User: An aspartate on a helix of Variovorax chorismate mutase pairs with both a lysine and an arginine of this 94-residue minibinder. What surrounds it?

Target: MNSEQPRPSGRQQDKANDATSAPQSGGTALAGSSDEAQQILQSLRDELDGLDRTLLETVRQRLDCCCRIGLHKRDHAIPMMQPHRIGVVQARAAAFAAQHRMSPTFLRALYELIIAETCRLEDEIIGTPPTLA

Starting binder: SEEEAEEIRKLVNAATSELKFLNFKVWMVKEENEDLSPEKKKEAEELIEEAEELLEEVNSIRRRPDASYEEKLDYRRKALSWIERAKKFLEENQ

Predicted structure:
Amino acid sequence: MNSEQPRPSGRQQDKANDATSAPQSGGTALAGSSDEAQQILQSLRDELDGLDRTLLETVRQRLDCCCRIGLHKRDHAIPMMQPHRIGVVQARAAAFAAQHRMSPTFLRALYELIIAETCRLEDEIIGTPPTLA
Amino acid sequence: SEEEAEEIRKLVNAATSELKFLNFKVWMVKEENEDLSPEKKKEAEELIEEAEELLEEVNSIRRRPDASYEEKLDYRRKALSWIERAKKFLEENQ
């Protein structure tokens, strides 16, 4: 989601230099300022698109890792639940939120969604008999 | 039949998935709700222990190719009963 807020690059050319600038050009100062703002906006959108790609791929990798852990536990009769470790993930999220001035409520909710999908996917995979027979 | 075995497998998987998620939520309430009475904290601990036992049971069933329909459905029945109790606990203590 992109903000529609234009950000003028601050005030007009400062008294920077007493010298009169030689503004000319088919463009106007307003048009030039708009072009610079648009380029900055596009760069920010490109950065956001890359971050979204990384986010989605990281979530996918986390799901895969949890599934591989679950299969390993199933295959070696290791207990699926280790209660003392459940809180580690949420404690890390809370500390991260505090350190970066993020909403801890938001990160808790985000992790609950990820964990719910992990539980769904993990048991679908663990509950499927191995195809190698 | 293979269709029946597949359906039972899906039922077991769905119950187990929900049990795992609710157990995570029970654990979170136990750790984060500072107003939880000692009695309710003990109830949460018992729910967590029971979920662990059920997960051990289903994992054992999944390792045995000769596990019967009855054994799988018996596990599911117990998991669903636990789910109902966990939901009630969460409704009362979140």
């Amino acid at each position: 989601m992109n903000s529609e807020q234009p950000r003028p690059s601050g005030r007009q050319q400062d008294k920077a230099n007493d010298a009169t600038s030689a503004p000319q050009s088919g463009g106007t100062a307003l048009a030039g300022s708009s072009d610079e703002a648009q380029q900055i906006l596009q760069s920010l959108r490109d950065e956001l698109d890359g971050l979204d790609r990384t986010l989605l791929e990281t979530v996918r990798q986390r799901l895969d890792c949890c599934c591989r852990i679950g299969l390993h536990k199933r295959d070696h009769a290791i207990p699926m639940m280790q209660p003392h470790r459940i809180g580690v993930v949420q404690a890390r999220a809370a500390a991260f939120a505090a350190q970066h001035r993020m909403s801890p409520t938001f990160l808790r909710a985000l992790y609950e969604l990820i964990i719910a999908e992990t539980c769904r996917l993990e048991d679908e995979i663990i509950g499927t008999p191995p195809t190698l027979a | 039949s293979e269709e029946e075995a597949e359906e039972i497998r899906k039922l077991v998987n769905a119950a187990t998935s929900e049990l795992k998620f609710l157990n995570f939520k029970v654990w979170m309430v136990k750790e984060e709700n500072e107003d939880l009475s000692p009695e309710k904290k003990k109830e949460a601990e018992e729910l967590i222990e029971e979920a662990e036992e059920l997960l051990e049971e289903v994992n054992s069933i999944r390792r045995r190719p000769d596990a019967s329909y009855e054994e799988k459905l018996d596990y599911r029945r117990k998991a669903l009963s636990w789910i109902e109790r966990a939901k009630k606990f969460l409704e009362e203590n979140q």

Expert: That is target D123. Its helix also presents E112, I115 and C119 to binder helix 1, while a target loop carrying M80 and M81 meets binder helix 2. Every structure and outcome here is computed, not measured. Each trial is compared with the baseline, the best design so far.

User: Would S17→K make the binder better?

Expert: Probably not; it looks far worse. S17, in helix 1, hydrogen-bonds to the target backbone at C119 and R120. With lysine, the binder cannot be placed reliably, suggesting that a long side chain does not fit so close to the target helix.

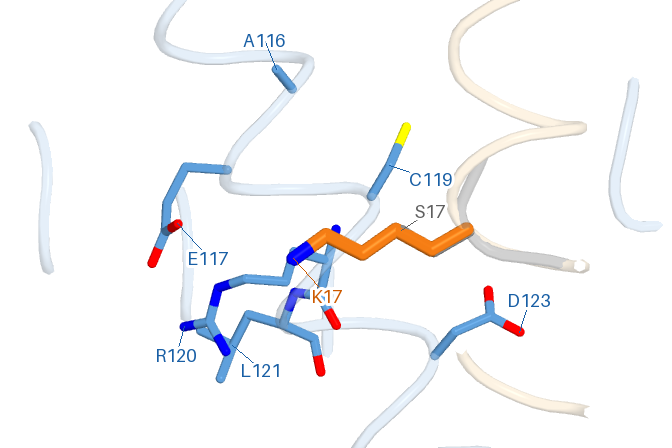
S17→K is overlaid on the earlier pose near target C119 and R120, with the old side chain gray, the new one orange and target residues blue. Dashes in these pictures mark polar contacts in a single prediction; only those that persist from model to model count as bonds in the text.

User: Would F21→N hurt how this binder sticks to the target?

Expert: Yes, it's predicted to hurt badly. F21, in helix 1, lies against target I115, A116 and C119, and the variant has no trustworthy binding position. A small polar amide probably cannot cover that nonpolar patch as a ring does.

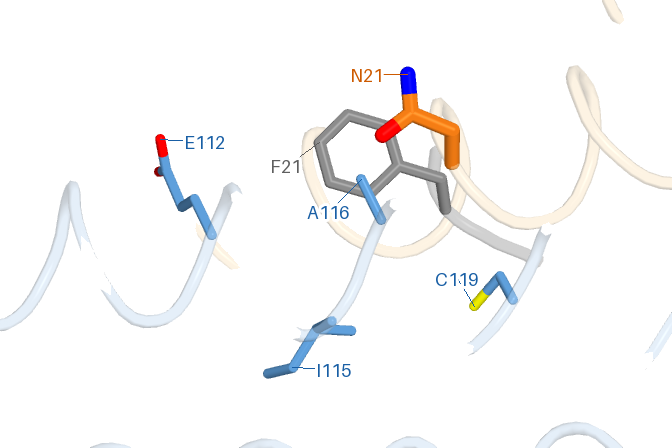
F21→N is shown beside target I115, A116 and C119.

User: In the model, does R9→K tighten or loosen the complex?

Expert: It loosens the modelled complex. R9, early in helix 1, rests against target G127 and P129; with lysine, the docking becomes uncertain. Both are positive, so arginine's reach or flat guanidinium group may be what matters.

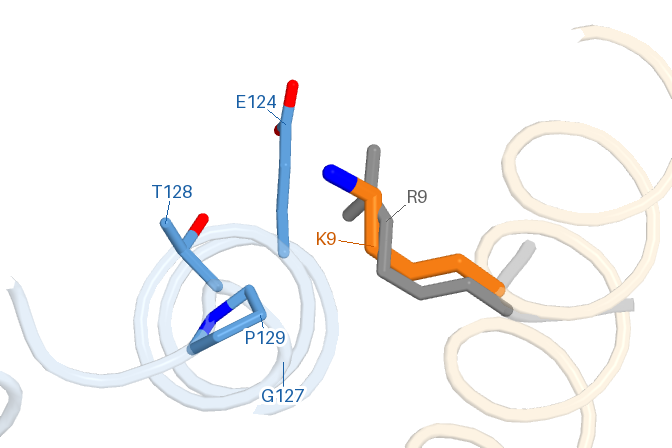
R9→K is shown near target G127, T128 and P129.

User: Does E52→L improve recognition of the target?

Expert: Yes, predicted recognition improves, and this becomes the baseline. E52, in helix 2, only grazes target M81 and P83, whereas leucine settles against both. These nonpolar neighbours probably suit a hydrocarbon better than a carboxylate.

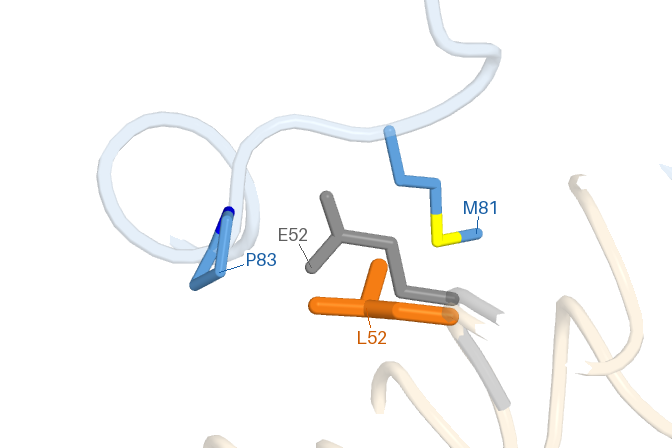
E52→L is shown with target M81 and P83.

User: Does N13→D reduce the binder's affinity?

Expert: Yes, it reduces predicted affinity, so N13 stays. This helix 1 asparagine touches target D123 and G127. Aspartate keeps only the D123 contact, and binder R9 loses target P129. Repulsion between the two aspartates is a likely cause.

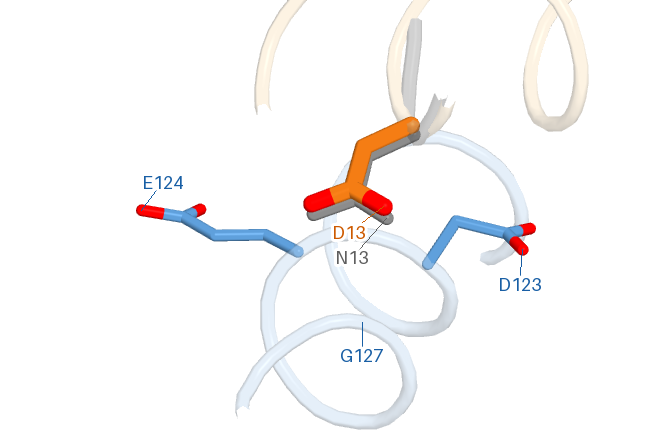
N13→D is shown near target D123, E124 and G127.

User: Summarise the binding consequence of F24→Y.

Expert: Enhanced binding is predicted, and Y24 joins L52 in the baseline. The helix 1 ring still meets target I86, Q90 and I115, while its new hydroxyl hydrogen-bonds to Q90 and E112. Tyrosine seems to suit a nonpolar surface with a polar rim. Elsewhere, binder N13 gains a hydrogen bond to the target's D123 backbone, and binder R62 and R63 reach target R74 and D75, respectively.

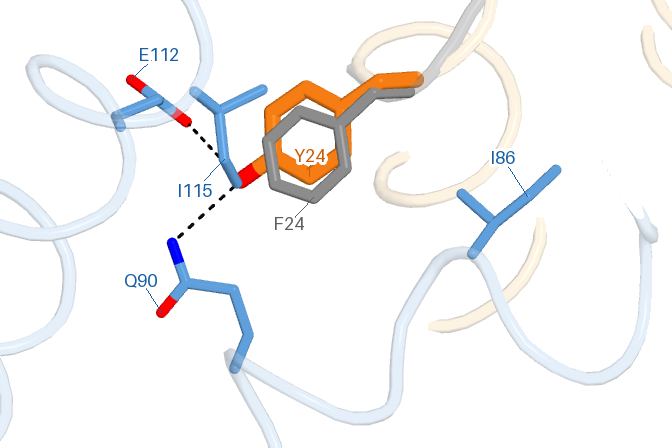
F24→Y is shown among target I86, Q90, E112 and I115.

User: Would M28→E make the binder better?

Expert: Probably not; it looks far worse. M28, in helix 1, leans on target Q90. Glutamate forms a salt bridge with target R108 but also sits near the negative E112. Binder K25 gains a salt bridge to E112, while W27 shifts off target I86 and L52 off target P83. Repulsion and disturbed packing may outweigh the new charge pairs.

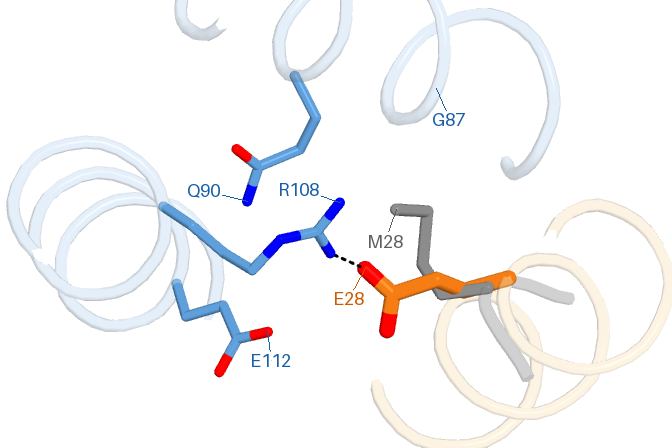
M28→E is shown with target Q90, R108 and E112.

User: Would Y24→S hurt how the binder sticks?

Expert: Yes, it's predicted to hurt greatly. No dependable complex emerges. Serine keeps a hydroxyl but is probably too short to reach target Q90 and E112, and it has no ring to cover I86 and I115.

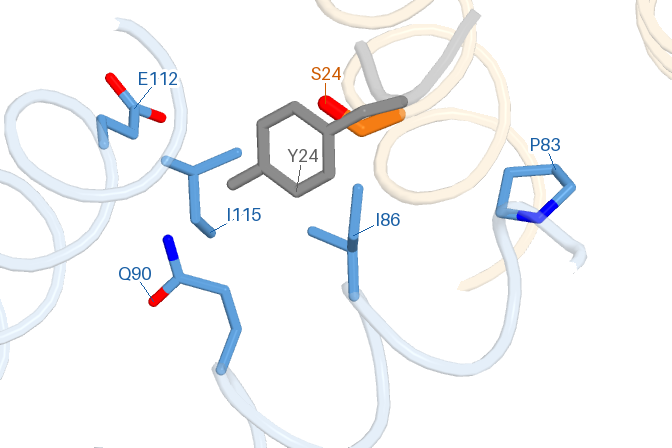
Y24→S is shown among target I86, Q90, E112 and I115.

User: Does L55→Y tighten or loosen the modelled complex?

Expert: It is predicted to loosen it. L55, in helix 2, contacts target M81, and tyrosine touches M80 too. However, binder N13 loses its backbone hydrogen bond, L52 leaves target P83, and N59 leaves target R74. The bulky ring may prop the surfaces apart.

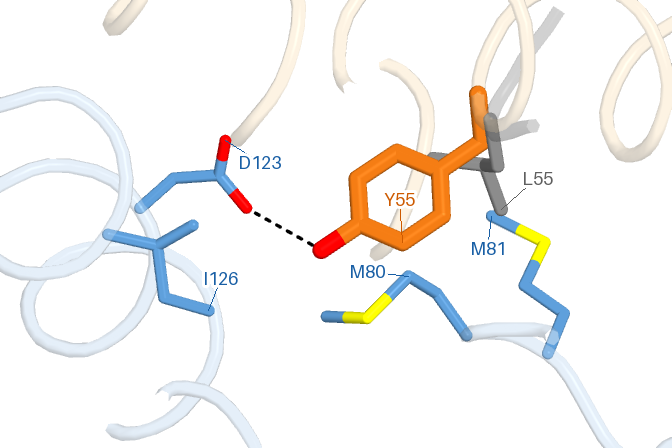
L55→Y is shown beside target M80 and M81.

User: Does W27→F improve recognition?

Expert: No; predicted recognition is about the same, and the baseline keeps W27. Either ring at this helix 1 position covers target I86 and G87, so the smaller one seems sufficient. Binder R63 loses its hydrogen bond to target R74 and its contact with D75, without evident cost.

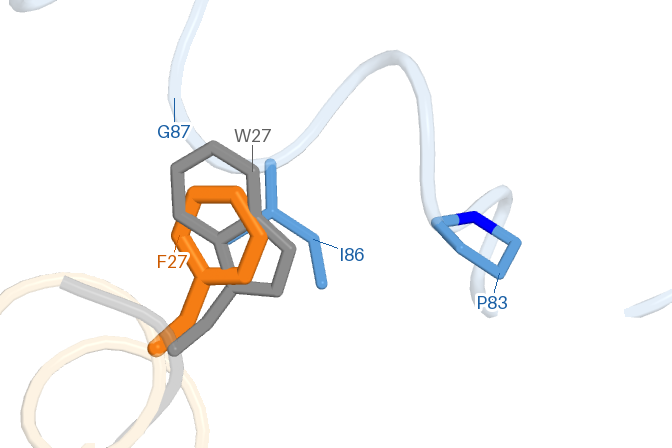
W27→F is shown with target P83, I86 and G87.

User: Does F21→Y reduce affinity?

Expert: No, it leaves predicted affinity about as is, and F21 stays. Tyrosine preserves the packing against target I115, A116 and C119 and hydrogen-bonds to E112, which also gains a salt bridge from binder K25. These polar additions bring no clear benefit, perhaps because they replace interactions with water.

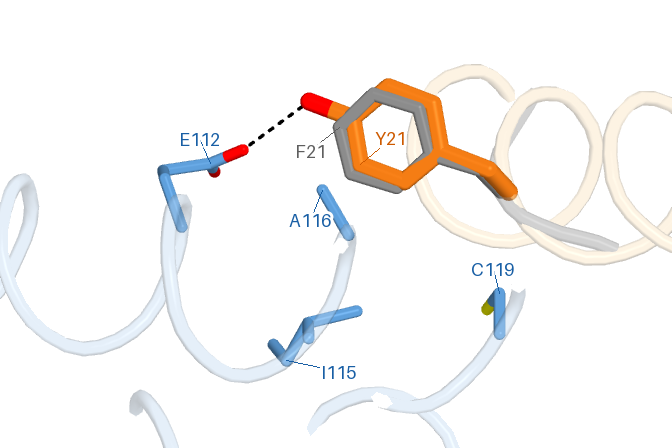
F21→Y is shown beside target E112, I115, A116 and C119.

User: What is the binding consequence of R63→A?

Expert: Reduced binding is expected. R63, in helix 2, hydrogen-bonds to the backbone of target R74 and lies along R74, D75 and A77. Alanine makes no lasting contact. Binder N59 and R62 also lose target R74, and N13 loses its backbone hydrogen bond, so R63 may steady its neighbours.

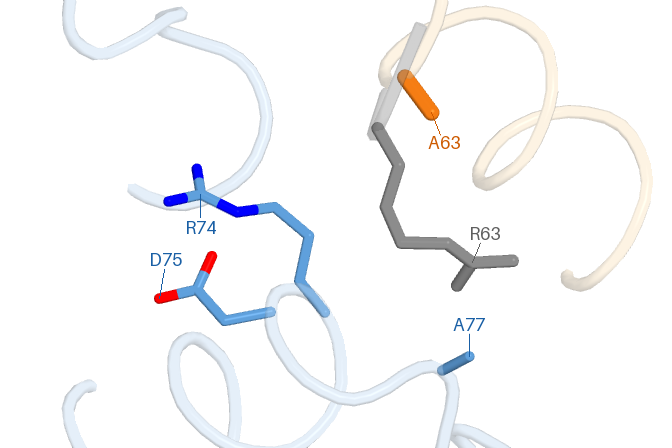
R63→A is shown near target R74, D75 and A77.

User: Would K20→Y make the binder better?

Expert: Probably not; it looks much worse. K20, in helix 1, forms salt bridges with target E122 and D123 and touches M81 and C119. Tyrosine leaves the binder's placement unresolved, plausibly because a broad neutral ring cannot complement that acidic pair.

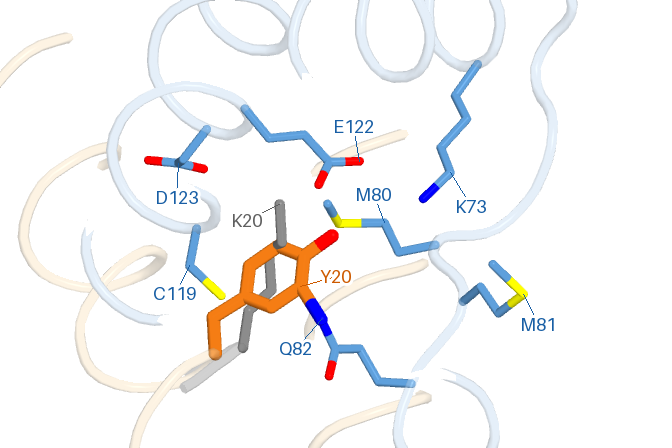
K20→Y is shown with target M81, C119, E122 and D123.

User: Would R62→P hurt how the binder sticks?

Expert: Yes, it's predicted to hurt severely. R62, in helix 2, forms a salt bridge with target D123 and touches R74, I126 and G127. Proline sustains none of this, and binder L52, N59 and R63 lose packing too. It may also distort the helix, an effect this trial cannot separate from losing arginine.

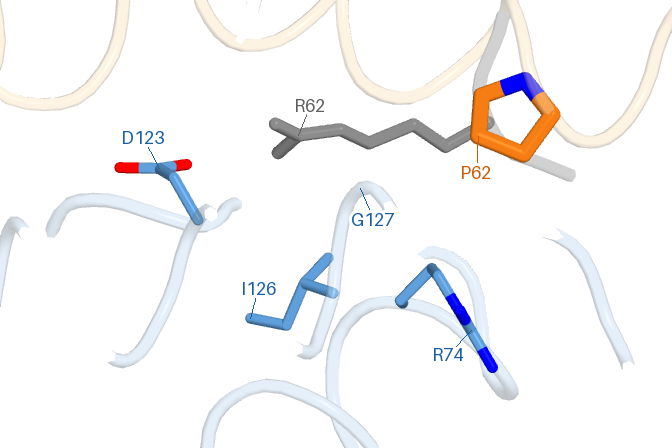
R62→P is shown among target R74, D123, I126 and G127.

User: Does T16→N tighten or loosen the complex?

Expert: Neither; the modelled complex is about as tight, and T16 stays. This helix 1 threonine touches target D123, and asparagine adds a hydrogen bond to it. Binder S17 gains packing against D123 while K20 loses it, and F21 loses target E112, so the changes may cancel.

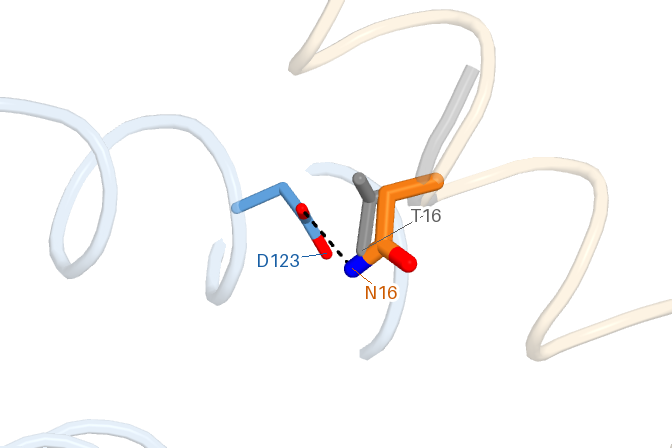
T16→N is shown beside target D123.

User: Does L55→A improve recognition?

Expert: Yes, predicted recognition improves, and A55 enters the baseline. Leucine touches target M81, whereas alanine meets M80. Binder T16 and K20 now reach M80 too, although R63 loses target D75. Given tyrosine's poorer result, a small side chain here probably lets the target's methionine loop nestle between the binder helices.

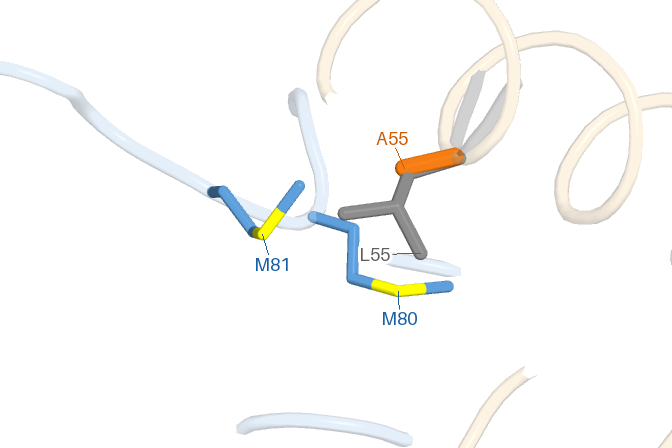
L55→A is shown with target M80 and M81.

User: Which design is best overall?

Expert: The one carrying the mutations E52→L, F24→Y and L55→A. It is predicted to be far better than the start, with a confidently modelled interface.

Final binder: SEEEAEEIRKLVNAATSELKFLNYKVWMVKEENEDLSPEKKKEAEELIEEALELAEEVNSIRRRPDASYEEKLDYRRKALSWIERAKKFLEENQ

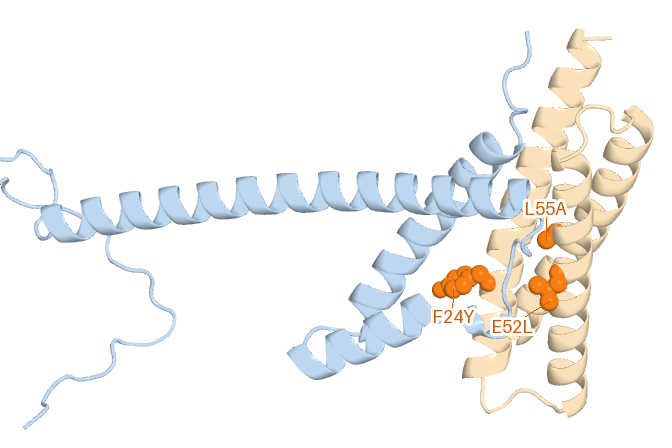
The final complex shows the target in pale blue and the binder in pale orange, with side chains changed from the start as orange spheres.

User: What does this target want from a binder?

Expert: The predictions favor positive side chains facing its acidic patch: binder K20 against target E122 and D123, and binder R62 against D123. Nearby, they favor a small serine at binder position 17 and neutral asparagine at 13, both hydrogen-bonding to the target backbone, with arginines at 9 and 63 holding the edges.

Along binder helix 1, they favor aromatic rings: phenylalanine or tyrosine at 21, tryptophan or phenylalanine at 27, and tyrosine at 24, whose hydrogen bond to target Q90 persists in the final design. On helix 2, they favor nonpolar leucine at 52 against target M81 and P83, and compact alanine at 55 beside target M80.

They disfavor acids at binder positions 13 and 28, near the target's own acids, as well as bulk at 17 or 55, small polar replacements for the rings at 21 and 24, tyrosine at 20 and proline at 62. An added hydrogen bond or salt bridge does not by itself ensure a better prediction; it appears to matter just as much that the surrounding packing survives.